The target is a four-helix bundle copper-binding protein from Zetaproteobacteria.

Target sequence: MQENISEERRKMLIGAGALGATALAASTLGTTAAMAEGMAGHHHHAAGGKHQELAKSLHHCVATAEACIDHCLDSFKSGDTTLADCAISVQETMAFCTAHAKLASYNSKYLKAMIDLGIQVCGDCEKECRKHEKHASCKACADACATCIKACKAYTV

Starting binder: MSPEDREVLQIILDFLERRLRRGEPSPKVIRAAFRLARLIIDDNDDDDDLDDDDRRFIRRARRRLRRLRRLYRRRQ

The two are predicted to dock like this:
Amino acid sequence: MQENISEERRKMLIGAGALGATALAASTLGTTAAMAEGMAGHHHHAAGGKHQELAKSLHHCVATAEACIDHCLDSFKSGDTTLADCAISVQETMAFCTAHAKLASYNSKYLKAMIDLGIQVCGDCEKECRKHEKHASCKACADACATCIKACKAYTV
Amino acid sequence: MSPEDREVLQIILDFLERRLRRGEPSPKVIRAAFRLARLIIDDNDDDDDLDDDDRRFIRRARRRLRRLRRLYRRRQ
């Protein structure tokens, strides 16, 4: 019970800090929003933003795809081919995400045309990987694909 | 021609071929892939400083894209 009282006092101090942090968060949120608007206006999207965030998500997709392929290959070495369709889909997706990440990193003039393809490729890969979610690497790849889809959609708005 | 453009173009052409041979093309996605491949080919073909290897690559890519377009028309 004394530890619970200590925890409640910390939570009350965090809550008092959260009321101050709400005022600070409102100030921080207002400052962040004002800075984001001001930075967006001052930067004119020349310095990055959306295309760099897209590149980060695509690099993560490549990393999880590599781990998923390694897992699929280990399964094949033991004679289990139930991941064959997953491996095919993930290999296609890894190649696409690699190319897409390069376009995003350079803010290439081709990036906008690649967006619809990126959504479709990552969507198909997510669906396939989700069939095998009991494997941690397949789940991680599916989650990375979902994040890339969100990043692609955010880029076009 | 940059190595990145060559790699991206190869990936798009391979994607088109795989999806068209599977017989399940989404017309919107397929048209977008054709448009992107054509854009990369045409932009690089306009480069006056292409070497012979790049010219040969662009010629092969354009020929492949035409073949894939015929495959698409047959499946419609």

All structures and outcomes here are computed predictions, untested by experiment.

Binder Arg18, in helix 1, grazes target Glu92, while Val29, in helix 2, rests against target Gln120. Is Arg18Val+Val29Leu predicted to help or harm binding compared with the baseline, the best design so far?

Result: Neither, really. Val18 has no lasting contact, and the longer Leu29 reaches target Leu117 as well as Gln120. A small loss and gain may cancel. The baseline stays.

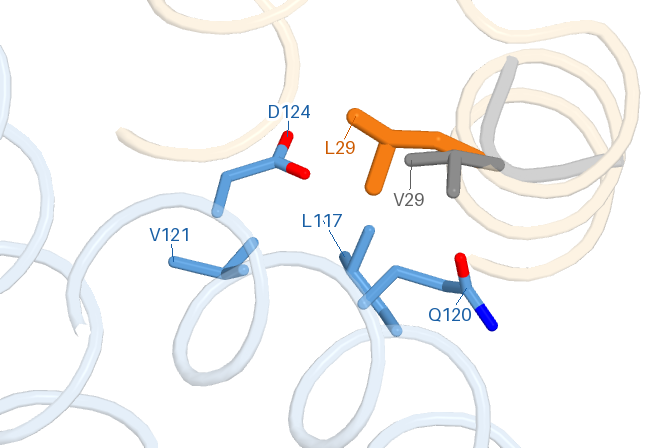
Val29Leu near target Leu117, Gln120, Val121 and Asp124, with the old side chain gray, the new one orange and target residues blue. Each close-up shows one of several predicted models, with close polar atoms joined by dashes; the text follows the consensus of the predictions, so the two can differ.

Binder Arg18 brushes target Glu92, and Leu39, in helix 2, lies against target Tyr110. Is the Arg18Asn+Leu39Glu variant predicted to retain less affinity than the baseline?

Result: No, about the same, and it is set aside. Both contacts persist, though binder Ile12 leaves target Phe96. Glutamate's carbon stem can probably meet the tyrosine ring much as leucine does.

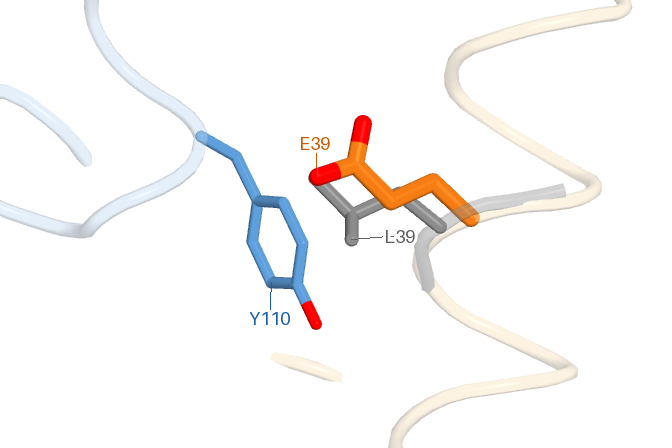
Leu39Glu beside target Tyr110.

In binder helix 1, Ile11 touches target Ala95, and Arg19 forms salt bridges with target Glu92 and Asp124. How would you characterise the modelled impact of Ile11Val+Arg19Ser on the bound state?

Result: It is destabilised, so the baseline stays. The binder shifts, Val11 meets target Ala99 and Lys102, and contacts from binder Val8, Phe15 and Ala33 are lost. Ser19 only skims Glu92. Short and uncharged, it cannot bridge two acids, a likely cost.

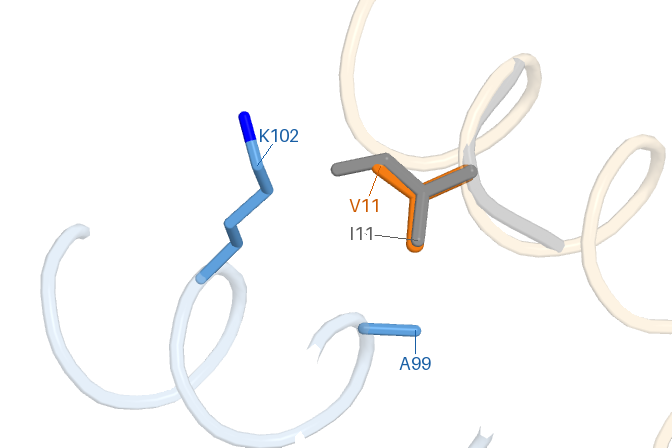
Ile11Val with target Ala99 and Lys102.

Binder Arg19 pairs with target Glu92 and Asp124, and Ala33, in helix 2, touches target Leu117. True or false: Arg19Met+Ala33Leu is predicted to favor binding.

Result: False; it is predicted to disfavor binding and is dropped. Met19 hardly reaches Glu92, Leu33 makes no stable contact, and the repositioned binder loses contacts from Val8, Ile11 and Ile12. The missing charge, the added bulk or both could be responsible.

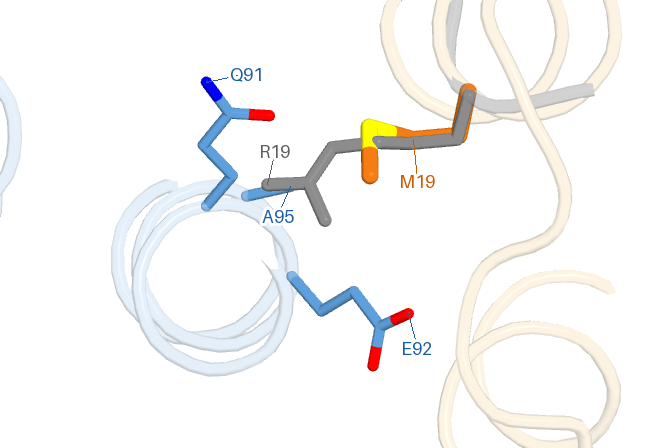
Arg19Met near target Gln91, Glu92 and Ala95.

Binder Arg18 grazes target Glu92, while Arg19 bridges it and Asp124. Assume Arg18Val+Arg19Val is introduced. Is binding predicted to drop?

Result: Yes, and the baseline stays. Val18 is out of contact, Val19 merely leans on Glu92, and the binder moves, again losing contacts from Val8, Ile11 and Ile12. Arg18Val was tolerated earlier, which points to the lost Arg19 salt bridges.

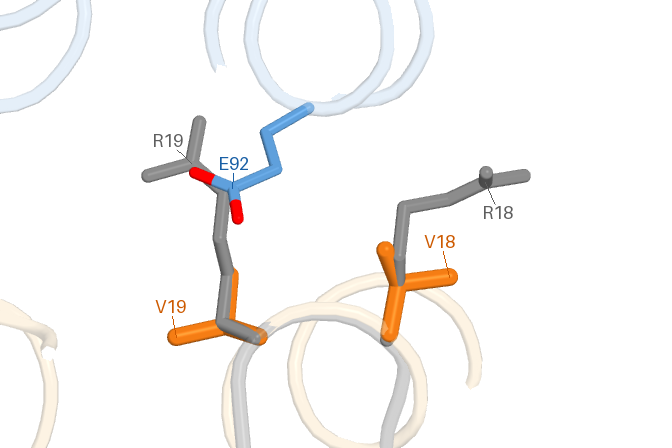
Arg18Val+Arg19Val beside target Glu92.

Binder Ile11 touches target Ala95, and Leu36, in helix 2, sits against target Met114. In what direction, if any, would Ile11Val+Leu36Lys move predicted binding?

Result: Sharply downward, and the variant is dropped. No reliable bound arrangement emerges. Burying a lysine charge against methionine would plausibly be costly, though Val11 may contribute.

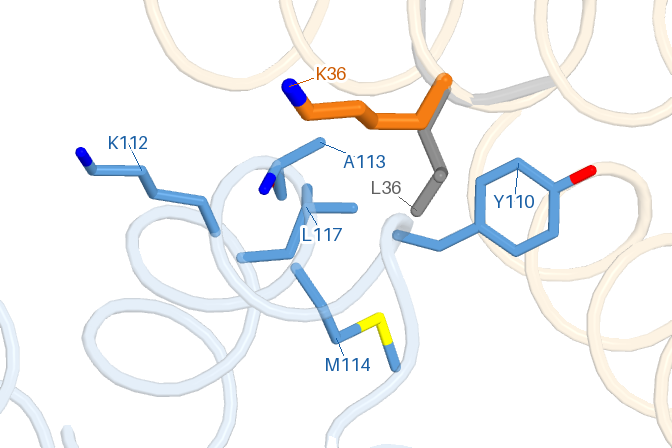
Leu36Lys laid onto the baseline's pose, near target Tyr110, Ala113, Met114 and Leu117.

Binder Val8, in helix 1, nestles against target Ala99 and Leu103, and Leu39 meets target Tyr110. Is Val8Gln+Leu39Glu predicted to help or harm binding?

Result: It harms, so the baseline stays. Gln8 touches target Leu103 and Met114, Glu39 keeps Tyr110, and binder Ile12 loses target Phe96 and Met114. Since Leu39Glu was tolerated before, the likelier cause is a longer, polar side chain at position 8 intruding on a hydrophobic patch.

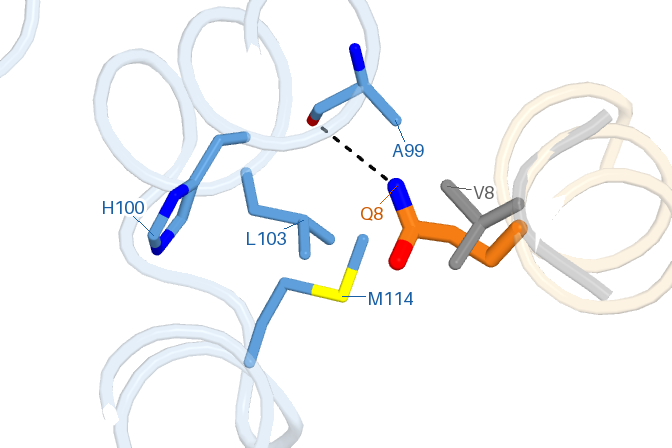
Val8Gln among target Ala99, His100, Leu103 and Met114.

In binder helix 2, Lys28 has no lasting target contact, and Leu39 lies on target Tyr110. Is the Lys28Asp+Leu39Glu variant expected to retain less affinity than the baseline?

Result: No, about the same, and it is not kept. Asp28 just brushes target Gln120 and Glu39 stays on Tyr110, so the interface changes little.

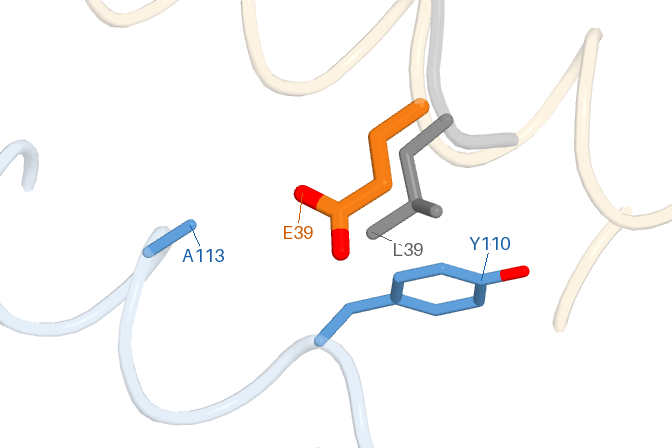
Leu39Glu with target Tyr110 and Ala113.

Binder Ile11 contacts target Ala95, and Leu36 contacts target Met114. What is the modelled impact of Ile11Leu+Leu36Ser on the bound state?

Result: Its stability is essentially unaltered, and the baseline stays. The binder resettles, with Leu11 on target Phe96 and Ala99 and Ser36 hydrogen-bonded to the backbone of target Ala113. Binder Leu39 trades target Tyr110 for Ala113, Ala32 gains a contact, and Val8 and Ile12 give some up. Gains seem to offset losses, and position 36 can evidently take a small polar residue.

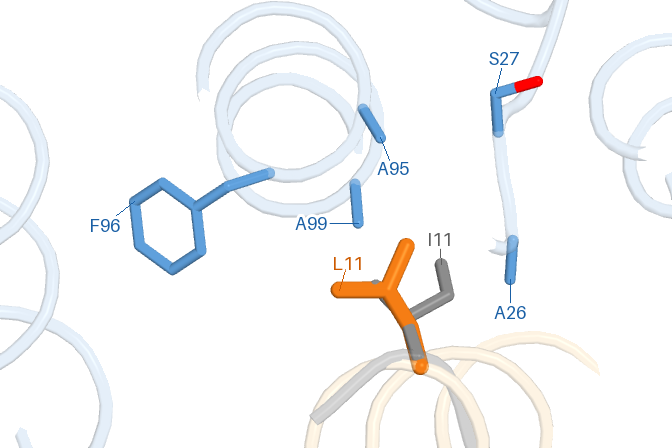
Ile11Leu near target Ala95, Phe96 and Ala99.

Binder Asp5, in helix 1, and Leu39 both lean on target Tyr110. True or false: Asp5Ser+Leu39Gln is predicted to favor binding.

Result: False; predicted binding is about level, and neither change is kept. Gln39 holds the ring, the shorter Ser5 only skims it, and binder Val8 and Ile11 lose target Ala99 and Ala95. These contacts appear to have some slack.

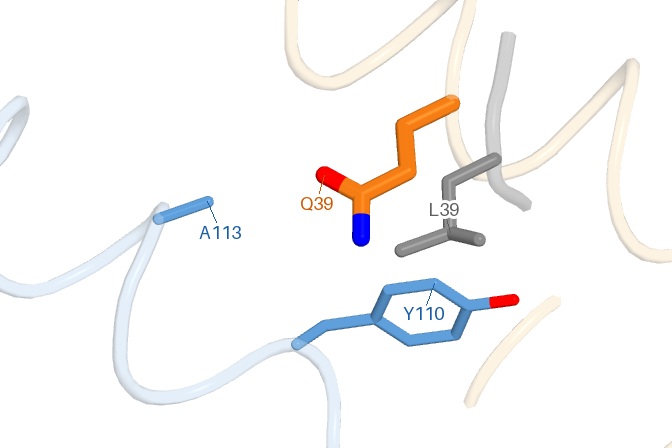
Leu39Gln beside target Tyr110 and Ala113.

Binder Lys28 makes no stable target contact, and Val29 touches target Gln120. Assume Lys28Glu+Val29Leu is introduced. Is binding predicted to drop?

Result: No, it is predicted to rise, and this becomes the baseline. Glu28 rests against Gln120, while Leu29 spans target Leu117, Gln120 and Val121. Broader coverage of this target helix probably helps. Val29Leu brought no gain alongside Arg18Val, so it cannot take sole credit.

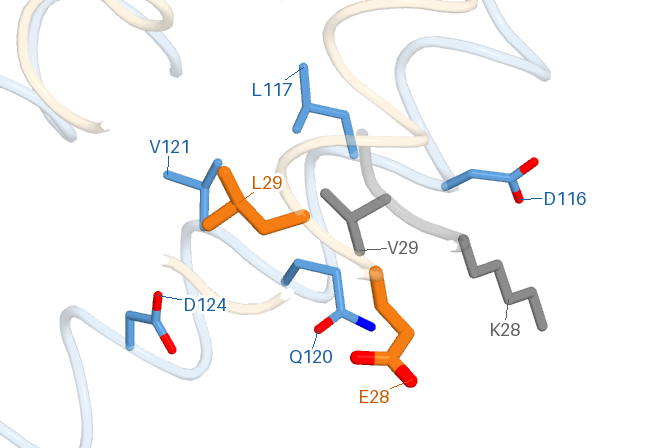
Lys28Glu+Val29Leu near target Leu117, Gln120 and Val121.

In this baseline, binder Phe15, in helix 1, touches target Val121, while Ile58, in helix 3, lies away from the interface. Which way, if any, would Phe15Ile+Ile58Leu move predicted binding?

Result: Upward, and both changes are carried forward. Ile15 sits against target Glu92 and Phe96, and binder Val8 takes over target Met114 from Ile12. The smaller, branched side chain may fit better than the ring. Leu58 makes no lasting target contact, but an effect through the binder's fold cannot be excluded.

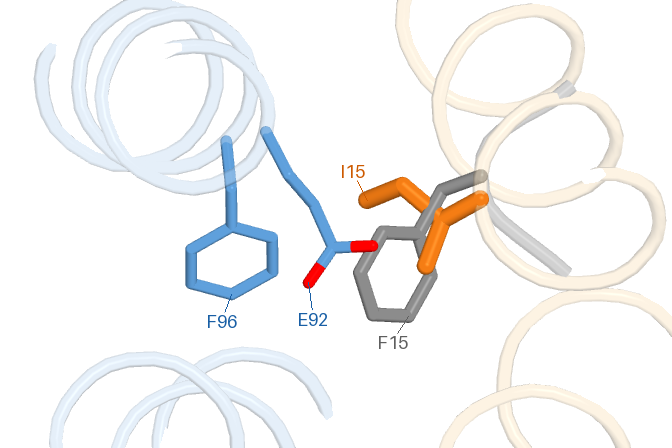
Phe15Ile with target Glu92 and Phe96.

Binder Ala33 touches target Leu117, and Leu39 touches target Tyr110. Is Ala33Arg+Leu39Ile predicted to help or harm binding?

Result: It harms greatly and is dropped. Both new residues keep those partners, but the binder is displaced, losing contacts from Val8, Ile15 and Leu29. Position 39 has tolerated other changes, so the likelier cause is a bulky, charged arginine where alanine allowed a close approach.

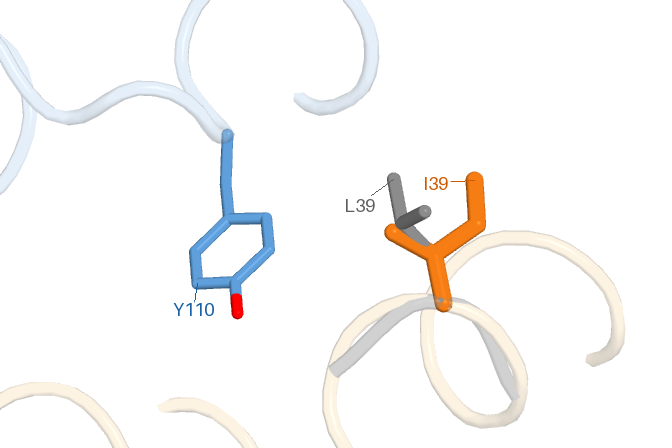
Leu39Ile beside target Tyr110.

Binder Glu7, in helix 1, forms a salt bridge with target Lys102, and Leu39 lies against target Tyr110. Is the Glu7Arg+Leu39Arg variant predicted to retain less affinity than the baseline?

Result: No, about the same, so the baseline stays. Arg7 loses the bridge, while Arg39 keeps Tyr110 and hydrogen-bonds to the backbone of target Lys109. Binder Leu36 gains Tyr110, and Ala32 loses target Leu117. Either the bridge matters little or the new contacts compensate.

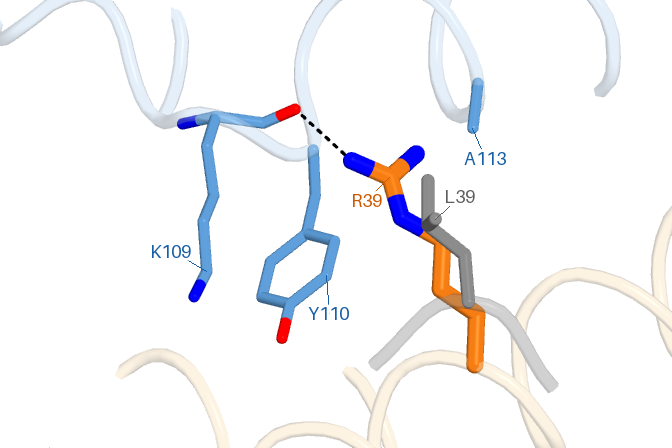
Leu39Arg near target Lys109, Tyr110 and Ala113.

Binder Ala33 faces target Leu117, and Leu36 covers target Ala113 and Met114. How would you characterise the modelled impact of Ala33Trp+Leu36His on the bound state?

Result: It is severely destabilised, and the variant is discarded. The prediction finds no trustworthy placement for the binder. Two rigid rings probably overcrowd this close-fitting surface, though their shares cannot be separated.

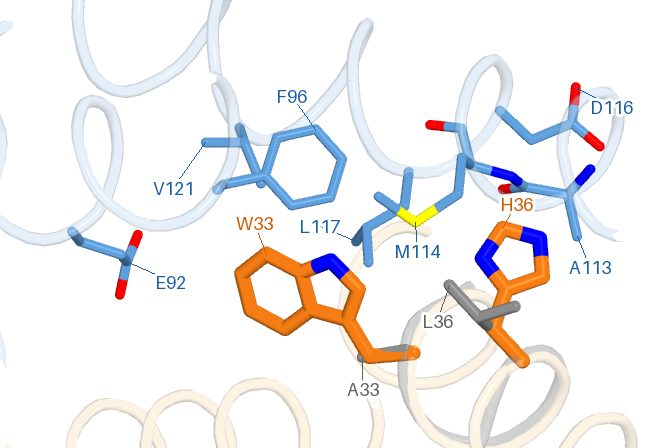
Ala33Trp+Leu36His laid onto the baseline's pose, near target Phe96, Ala113, Met114 and Leu117.

Binder Glu7 pairs with target Lys102, and Ile11 now only grazes target Ala95, Phe96 and Ala99. True or false: Glu7Asp+Ile11Leu is predicted to favor binding.

Result: True, and it becomes the baseline. The shorter Asp7 gives up the salt bridge, while Leu11 settles against Ala95. Leucine's shape and preference for helices may help, but it gave no net gain alongside Leu36Ser, so the credit belongs to the pair.

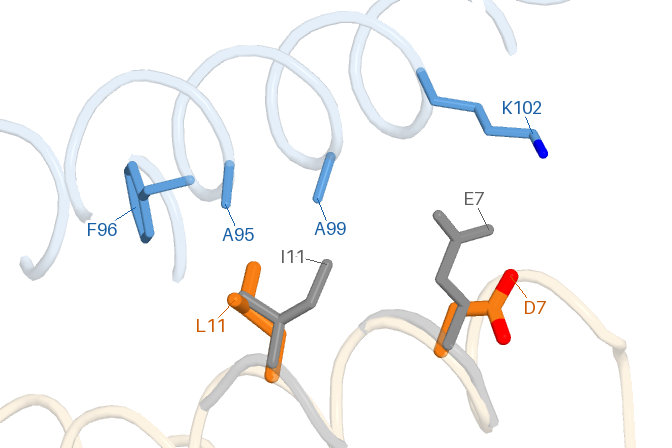
Glu7Asp+Ile11Leu near target Ala95, Phe96, Ala99 and Lys102.

Binder Glu4, in helix 1, rests against target Lys102 and Tyr106, while Arg35, in helix 2, has no lasting target contact. Assume Glu4Asp+Arg35Tyr is introduced. Is binding predicted to drop?

Result: No, it is predicted to stay level, and the baseline stands. Asp4 adds a salt bridge to Lys102 and a hydrogen bond to Tyr106, and Tyr35 reaches target Ala113. The contacts do not explain why nothing is gained.

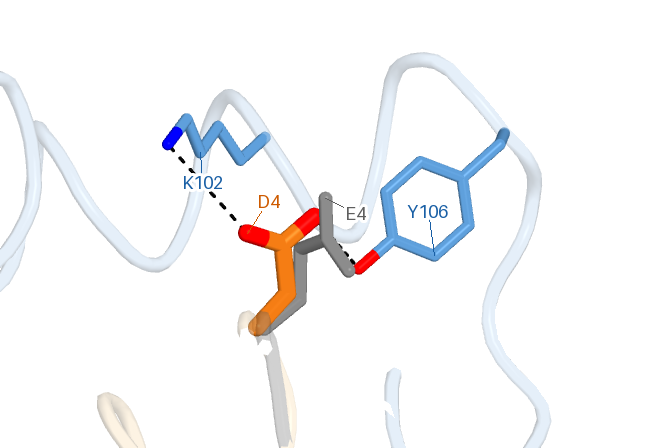
Glu4Asp with target Lys102 and Tyr106.

The best design carries Glu7Asp+Ile11Leu+Phe15Ile+Lys28Glu+Val29Leu+Ile58Leu. It is predicted to bind far better than the start, with a confidently modelled interface.

Final binder: MSPEDRDVLQLILDILERRLRRGEPSPELIRAAFRLARLIIDDNDDDDDLDDDDRRFLRRARRRLRRLRRLYRRRQ

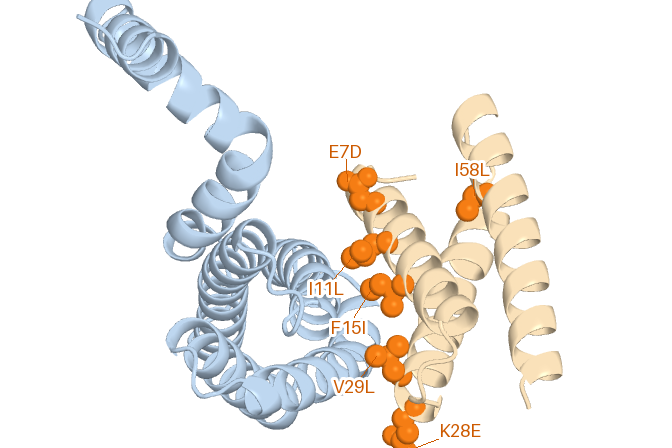
The final complex, with the target pale blue, the binder pale orange and side chains that differ from the start as orange spheres.

What does this target want from a binder? The predictions favor two helices presenting medium-sized aliphatic side chains. Binder Val8, Leu11, Ile12 and Ile15 cover target Ala95, Phe96, Leu103, Met114 and Leu117. Binder Leu29 and Leu36 extend that cover along target Ala113 to Val121, with small Ala33 against Leu117 and Glu28 beside Gln120.

Charged residues flank this patch. The predictions favor keeping binder Arg19 between target Glu92 and Asp124. Binder Asp43 pairs with target Lys109 and hydrogen-bonds to Tyr110, which binder Ile40 also touches, though neither position was varied. Binder positions 7, 18 and 39 appear forgiving.

The predictions argue against removing Arg19, or placing glutamine at binder position 8, bulky residues at 33, or lysine or histidine at 36. Each of these lessons is inferred from changes made in pairs.